Redesigning a minibinder for 7,8-dihydroneopterin aldolase

The target is 7,8-dihydroneopterin aldolase from Tessaracoccus.

Target sequence: MHSPSQGGSTTNGPSRRSRPHRGSVPVGCASLGLSRRERPIDRITLTGLTATGYHGVFEHERREGQAFVVDVELELPLETSSDDLDDTVSYATIADEVEAVICGEPRNLIETVAGEIAERCLRHGRVERVTVTVHKPHAPLTQAFQDVSVTISRSRHV

Starting binder sequence: QRYIVNTNILSEEEMEKLPNYEEYLERIRRGEVDSILVEYKGKTYILYYSKREKRFLAEEVELR

This is the structural model for those sequences.
């Protein structure tokens, strides 16, 4: 009884639903220099994943820890007819991987943390692009502020 | 080897002399921020509440 995850079911259904993902080509795409990257694309978004981490350059950060908040946006074509976990990327799995990076090996920079999260997300072959924001709202600064964050975007490159 | 811990911590008396000390404590206590960098007598300190020691500390830090 150790399968509490929502995505515990694996490949009982057929792995092919025989429906090609590509539909008809839209009319009018040849003008004005638009590319298919500028068209809307389906996405999965996780917002506000919060955990304690030890990232930072100060020793007290490495000892005491602080809250980090992560937003992730995955761009991938979403199959909406098969109702099959094998045809998508599990957001529960992504959340676990993001949390593991937040709670994992301390890094000096949140840019580095963001890059590691992006790398983990792109290991999922269906993911075409990921945008990662790492917030460090308790960063040690002299100024009063509400938040500090970095945002990176990475695409699968062939 | 790096070991600057504890020998560079302000005493309670000196910490209370930090500029804007009461304002800084209030910001930390209400959860706005966990730590604040403070300049004092030509040095930089990190002011924070230590969960381990259960009190506020001001530890000297070196800028990189």
């Amino acid at each position: 009884m150790h399968s509490p995850s929502q995505g515990g079911s694996t490949t009982n259904g057929p792995s092919r639903r025989s429906r090609p993902h590509r539909g008809s080509v839209p009319v009018g795409c040849a003008s004005l220099g638009l590319s298919r990257r500028e068209r809307p694309i389906d996405r999965i978004t996780l917002t506000g994943l919060t955990a304690t981490g030890y990232h930072g350059v100060f020793e007290h950060e490495r000892r005491e820890g602080q809250a980090f908040v992560v937003d992730v946006e995955l761009e991938l074509p979403l199959e909406t007819s098969s109702d099959d976990l094998d045809d998508t990327v599990s957001y529960a799995t992504i959340a676990d991987e993001v949390e593991a990076v937040i709670c994992g090996e301390p890094r000096n920079l949140i840019e580095t943390v963001a890059g590691e999260i992006a790398e983990r997300c792109l290991r999922h072959g269906r993911v075409e692009r990921v945008t990662v924001t790492v917030h460090k709202p308790h960063a040690p600064l002299t100024q009063a502020f509400q938040d500090v964050s970095v945002t990176i975007s990475r695409s699968r490159h062939v | 080897q790096r070991y600057i811990v504890n020998t560079n911590i302000l005493s309670e008396e000196e910490m209370e002399k930090l500029p804007n000390y009461e304002e800084y404590l209030e910001r930390i206590r209400r959860g706005e921020v966990d730590s604040i960098l403070v300049e004092y007598k030509g040095k930089t300190y990190i002011l924070y509440y230590s969960k381990r020691e259960k009190r506020f500390l001001a530890e000297e830090v070196e800028l990189r």

All structures here, and the effects of every sequence change, are computed by a model rather than measured.

What does Asp34Tyr do in a loop of the starting binder? Prediction: the variant is less likely to bind. A small acid becomes a large aromatic, but the model cannot place either version reliably on the target, so contacts offer no explanation. The starting design remains the baseline.

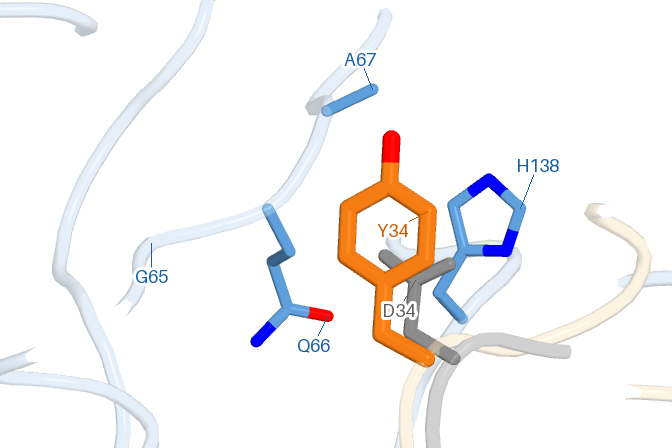
Asp34Tyr with target Gly65, Gln66, Ala67 and His138, showing the old side chain in gray, the new one in orange and the target's residues in blue. Only one of the repeated predictions is pictured each time, with dashes for its possible hydrogen bonds; the text goes by what most predictions agree on, which may be fewer bonds.

How do Ile36Leu and Leu37Ile fare together in the binder's second strand? Prediction: the pair lowers the likelihood of binding. Both replacements keep the size of a hydrophobic side chain while moving its branch point. With no dependable pose, their effects cannot be traced.

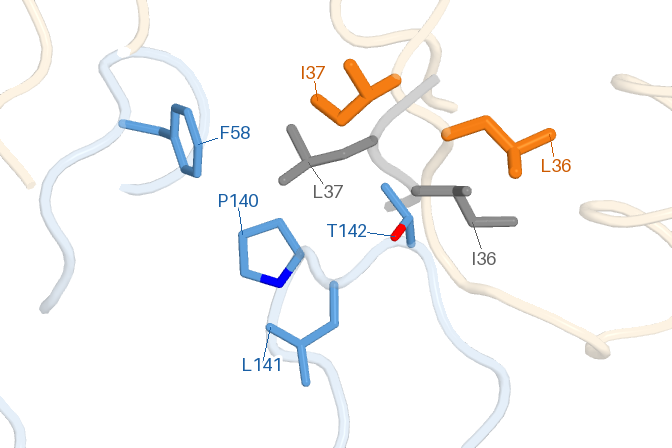
Ile36Leu and Leu37Ile with target Phe58, Pro140, Leu141 and Thr142.

What about Ile4Thr in the first strand, with Lys51Leu in a loop? Prediction: binding becomes less likely. The strand gains a hydroxyl and the loop loses a positive charge, but the binder's placement stays uncertain and neither change can be singled out.

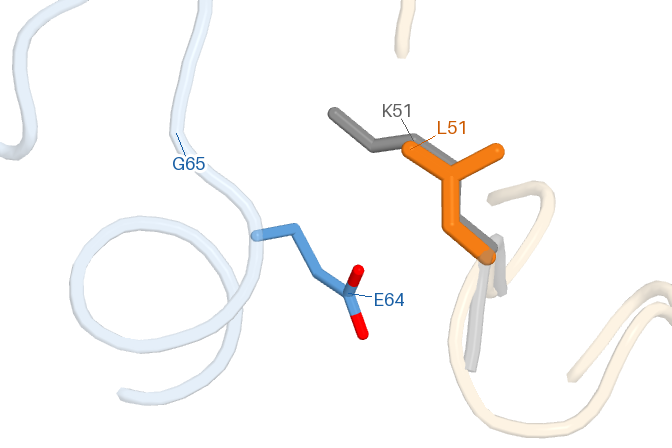
Lys51Leu with target Glu64 and Gly65.

How does the second strand take Ile36Phe? Prediction: the model rates this variant less likely to bind. The aromatic ring adds bulk without giving the binder a settled position.

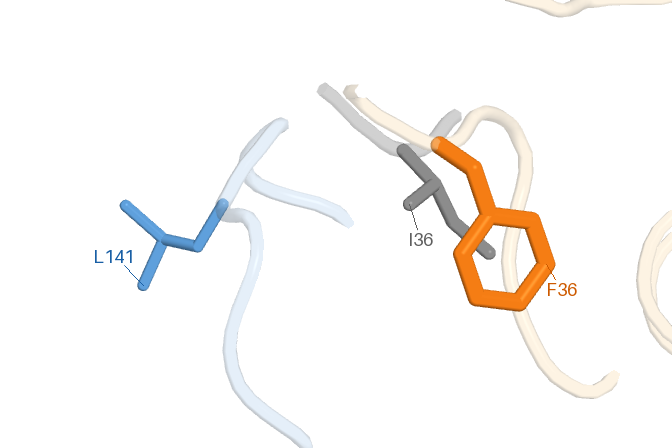
Ile36Phe with target Leu141.

What happens with Glu32Asp, in a binder loop? Prediction: the likelihood of binding is about the same. The side chain shortens and keeps its charge, the pose remains unresolved, and the baseline stands.

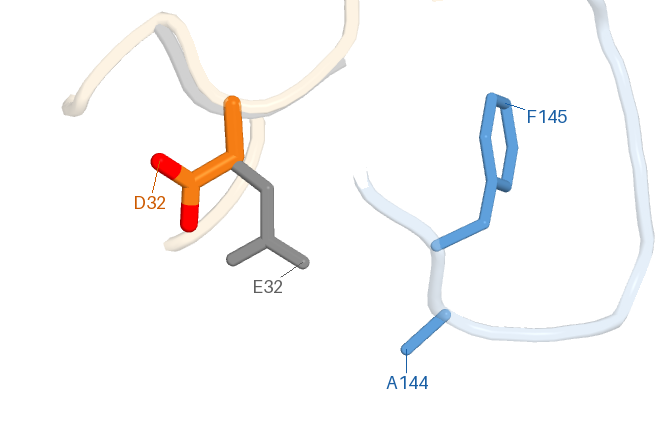
Glu32Asp with target Ala144 and Phe145.

What is the effect of Glu59Met in the binder's fourth strand? Prediction: this version is less likely to bind. A negative charge gives way to a flexible, nonpolar side chain, with no reliable contacts to compare.

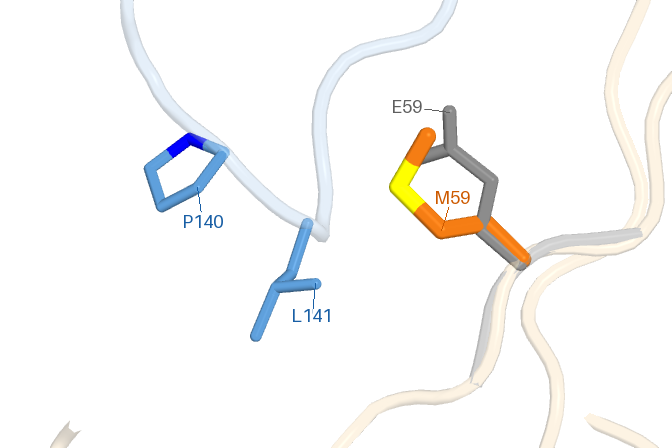
Glu59Met with target Pro140 and Leu141, the old binder overlaid on the new pose.

And Glu59Asp at the same binder position? Prediction: the chance of binding falls. Aspartate keeps the charge on a shorter arm. Taken with the methionine result, this suggests that both charge and reach may matter, though there is no trustworthy pose to confirm it.

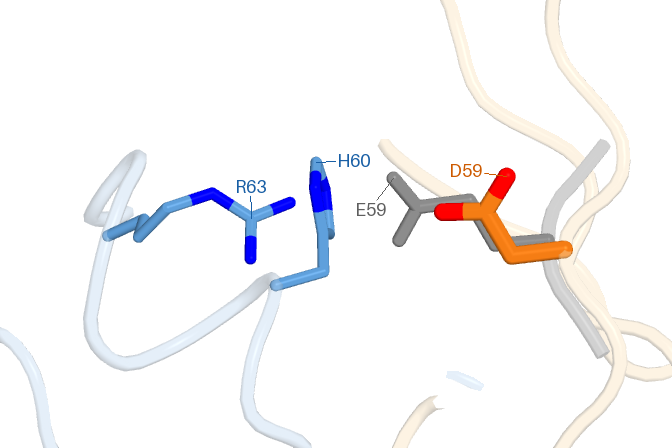
Glu59Asp with target His60 and Arg63.

What does Arg27His do in the binder's second helix? Prediction: it leaves the design less likely to bind. Histidine is shorter than arginine and usually uncharged, but the complex is too uncertain to show which difference counts. The baseline is still the starting sequence.

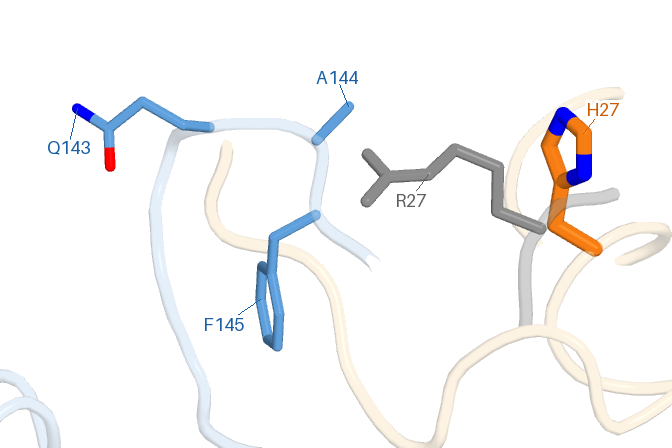
Arg27His with target Gln143, Ala144 and Phe145.

How does Ile46Val fare in the third strand? Prediction: the variant is more likely to bind. The model now places the binder with confidence, and Val46 rests against the target's His60. Valine keeps the branched shape that suits a strand while shedding one carbon, which may leave room for the histidine ring. That is an inference, since isoleucine gave no reliable pose for comparison. Ile46Val enters the baseline.

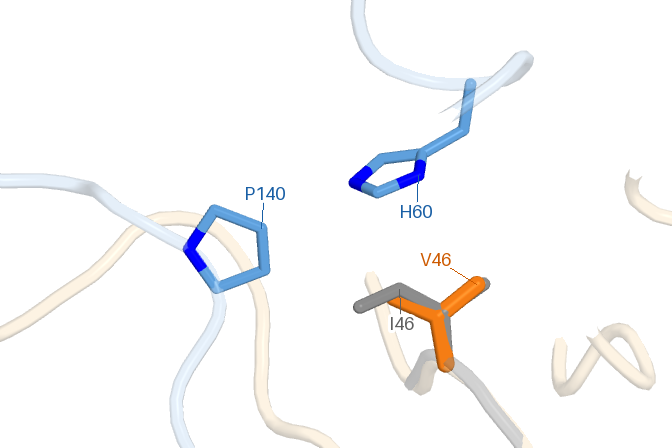
Ile46Val with target His60 and Pro140.

What comes of pairing Tyr3Trp, in the binder's opening loop, with Leu37Ile in its second strand? Prediction: together they make binding less likely. Tyr3 only grazes the target's Val57, whereas Trp3 lies against both Val57 and Phe58. Ile37 does what Leu37 does, nestling among target Phe58, Pro140, Leu141 and Thr142 and forming a hydrogen bond with Leu141, backbone to backbone. These contacts do not explain the decline, and neither replacement is kept.

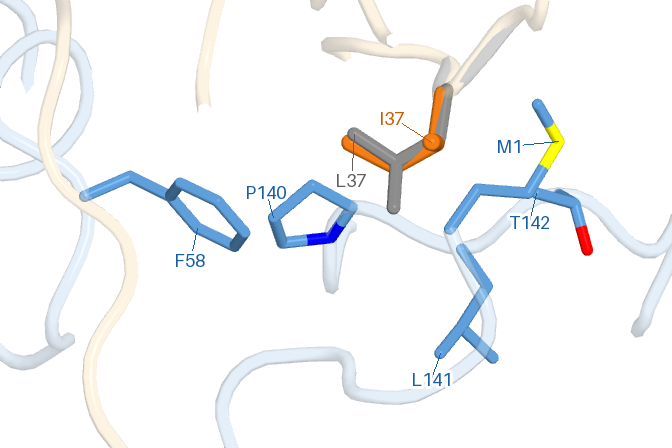
Leu37Ile with target Met1, Phe58, Pro140, Leu141 and Thr142, the old binder overlaid on the new pose.

What does Arg27Val do to the second helix? Prediction: binding is far less likely. In the baseline, Arg27 leans on the target's Ala144, and with valine the whole pose becomes uncertain. Since histidine also fared worse here, arginine's long reach or its charge may be needed. Valine is also a poor helix former, which could add to the cost.

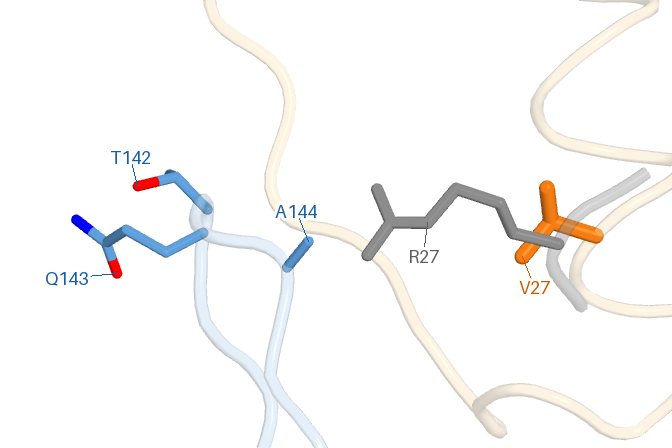
Arg27Val with target Thr142, Gln143 and Ala144.

How about Gly31Asn in a loop, together with Ile36Val in the second strand? Prediction: the likelihood of binding drops sharply. Gly31 only brushes the target's His138, and Ile36 its Leu141, yet the variant has no reliable placement. The loop may need glycine's backbone freedom, or the isoleucine may support the binder's fold, but the pair cannot separate these ideas. The baseline is unchanged.

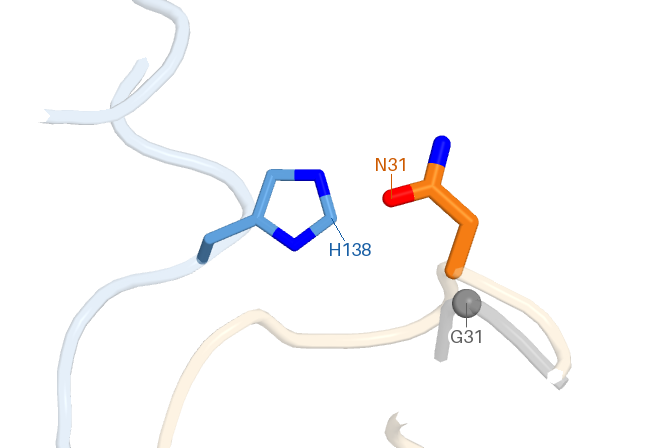
Gly31Asn with target His138.

What follows from Arg2Pro in the opening loop? Prediction: the design is much more likely to bind. Arg2 makes only glancing contact with the target's Asn108, while Pro2 settles against target Glu59 and Arg62. Next door, the binder's Tyr3 gains a hydrogen bond between its backbone and that of target Val57. Proline restricts the chain's movement, so it plausibly holds this end in a shape that pairs with the target. Arg2Pro joins Ile46Val in the baseline.

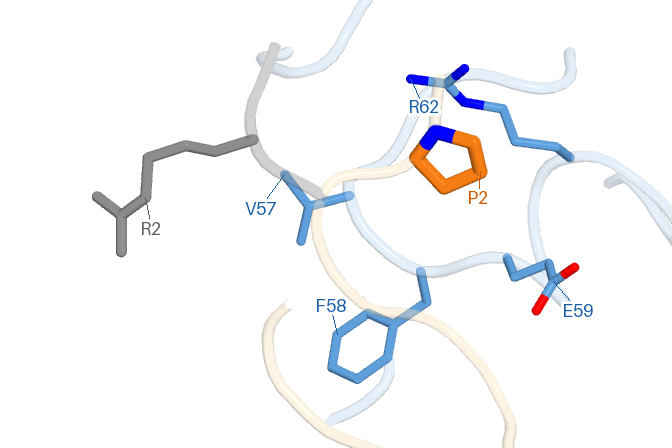
Arg2Pro with target Val57, Phe58, Glu59 and Arg62, the old binder overlaid on the new pose.

What is the effect of Asn6Glu in the first strand? Prediction: by the model, this variant is far less likely to bind. The backbone of Asn6 hydrogen-bonds to the target's Glu59, but Glu6 has no lasting contact. Pro2 also loses its hold on target Glu59 and Arg62, and Tyr3 its backbone bond to Val57, although the binder's Leu63 picks up target Phe58. A likely cause is repulsion between the new glutamate and the target's Glu59. Asn6 stays.

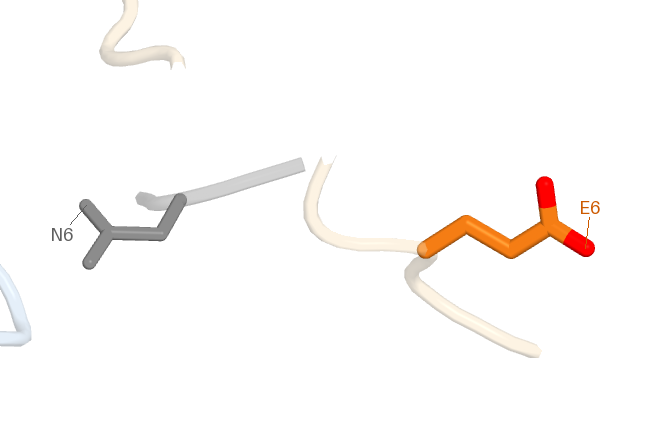
Asn6Glu, with the old binder overlaid on the new pose and no target residue near enough to draw.

How does the loop replacement Asp34Tyr fare on this baseline? Prediction: it reduces the chance of binding. Asp34 sits against the target's His138 and hydrogen-bonds to it through both backbone and side chain. Tyr34 still touches His138 and reaches target Gln66, but those hydrogen bonds disappear. A new one between binder Ser50 and target Glu64 apparently does not make up the difference, so the aspartate remains.

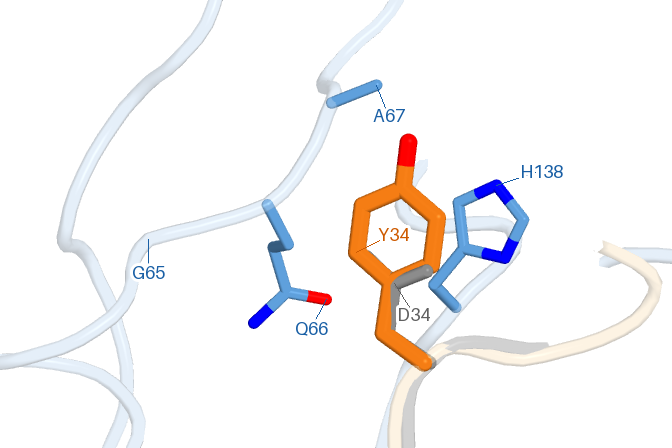
Asp34Tyr with target Gly65, Gln66, Ala67 and His138.

What happens when Ile4Tyr in the first strand is combined with Val33Gln in a loop? Prediction: binding becomes more likely. Like isoleucine, Tyr4 pairs its backbone with target Val57 and Glu59 and lies against Val57 and Phe58, now offering them an aromatic face. Val33 rests on target His138, whereas Gln33 uses its longer, polar side chain to hydrogen-bond to the backbone of target Gln143.

Elsewhere, binder Pro2 adds contact with target Val57 and Phe58, and binder Val5 with target Glu59, while binder Ser35 loses a hydrogen bond to target His60. Closer packing along the first strand and the new bond from the loop could each help, so the credit belongs to the pair. Both replacements enter the baseline.

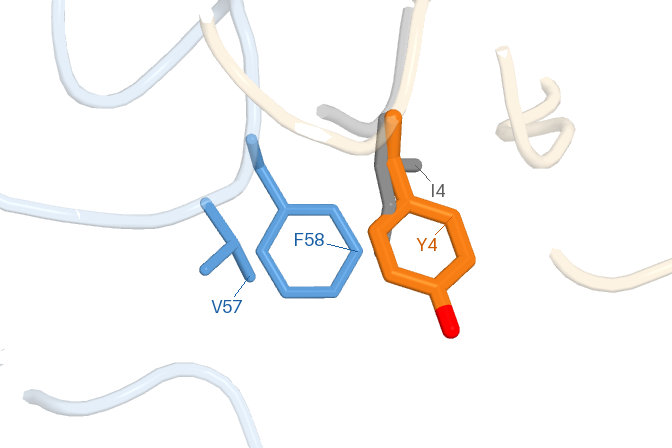
Ile4Tyr with target Val57 and Phe58.

What does Asp34Tyr do with Gln33 as its neighbour? Prediction: the variant is less likely to bind than the baseline. Tyrosine again lies against target Gln66 and His138 while giving up aspartate's hydrogen bonds to the histidine. The repeat suggests that a compact hydrogen-bonding partner serves His138 better than a broad ring, and Asp34 is retained.

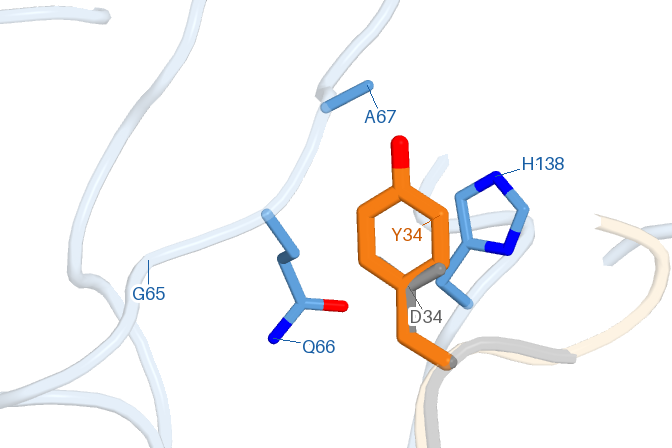
Asp34Tyr with target Gly65, Gln66, Ala67 and His138.

And how does Asn6Glu fare now that the first strand carries Tyr4? Prediction: the model finds binding much less likely. Asn6 both touches target Glu59 and bonds to it through its backbone, while Glu6 keeps no stable contact. Pro2 comes away from target Val57, Phe58 and Glu59 as well. This again fits like charges pushing the strand out of place, and the replacement is dropped.

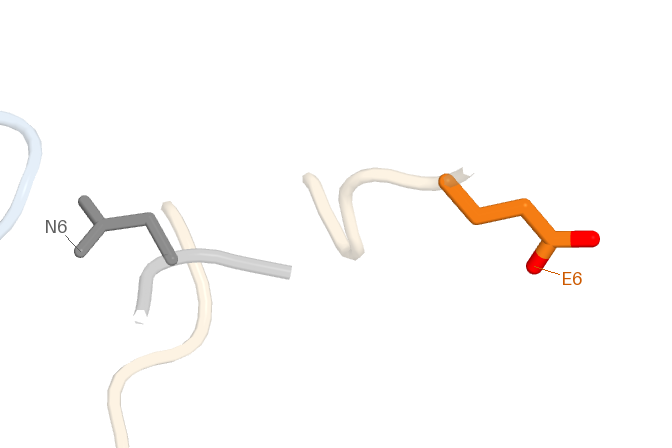
Asn6Glu, with the old binder overlaid on the new pose and no target residue near enough to draw.

The best design overall carries Arg2Pro, Ile4Tyr, Val33Gln and Ile46Val. By the model, it is far more likely to bind than the starting design, and its interface is confidently placed.

Final binder sequence: QPYYVNTNILSEEEMEKLPNYEEYLERIRRGEQDSILVEYKGKTYVLYYSKREKRFLAEEVELR

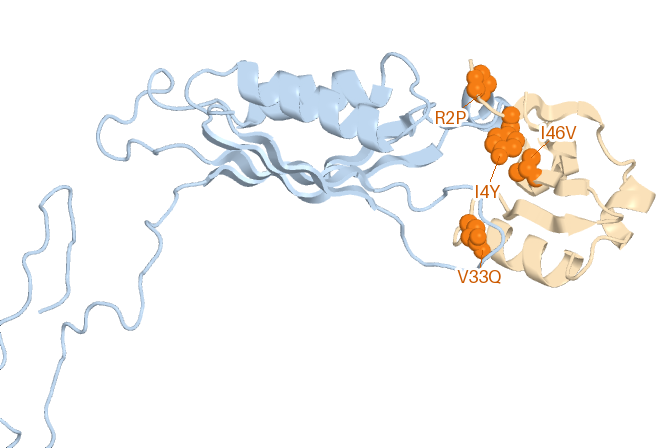
The whole final complex, with the target in pale blue, the binder in pale orange and the side chains that differ from the start as orange spheres.

For this target, the predictions favor a binder whose opening residues run along target Val57, Phe58 and Glu59, pairing backbone with backbone. That stretch does best with a rigid proline at binder position 2 and a neutral asparagine at 6. Tyrosine at 4 is favored in combination with glutamine at 33.

Around target His138 to Ala144, the model favors a small hydrogen-bonding aspartate at binder position 34 and a long arginine at 27. The hydrophobic Leu37 sits among target Phe58, Pro140, Leu141 and Thr142, and a compact valine at 46 suits target His60.

Polar contacts complete the predicted interface, though their individual worth is untested in this pose. The binder's Tyr48 hydrogen-bonds to target Arg63, and its Ser50 and Lys51 to target Glu64. Salt bridges join binder Glu59 to target Arg63, and binder Arg64 to target Glu59.

The predictions argue against glutamate at binder position 6, valine or histidine at 27, tyrosine at 34, and Gly31Asn together with Ile36Val. They also caution against judging a side chain by how much it touches: at position 34, a ring that reaches more of the target fares worse than a small residue that forms hydrogen bonds.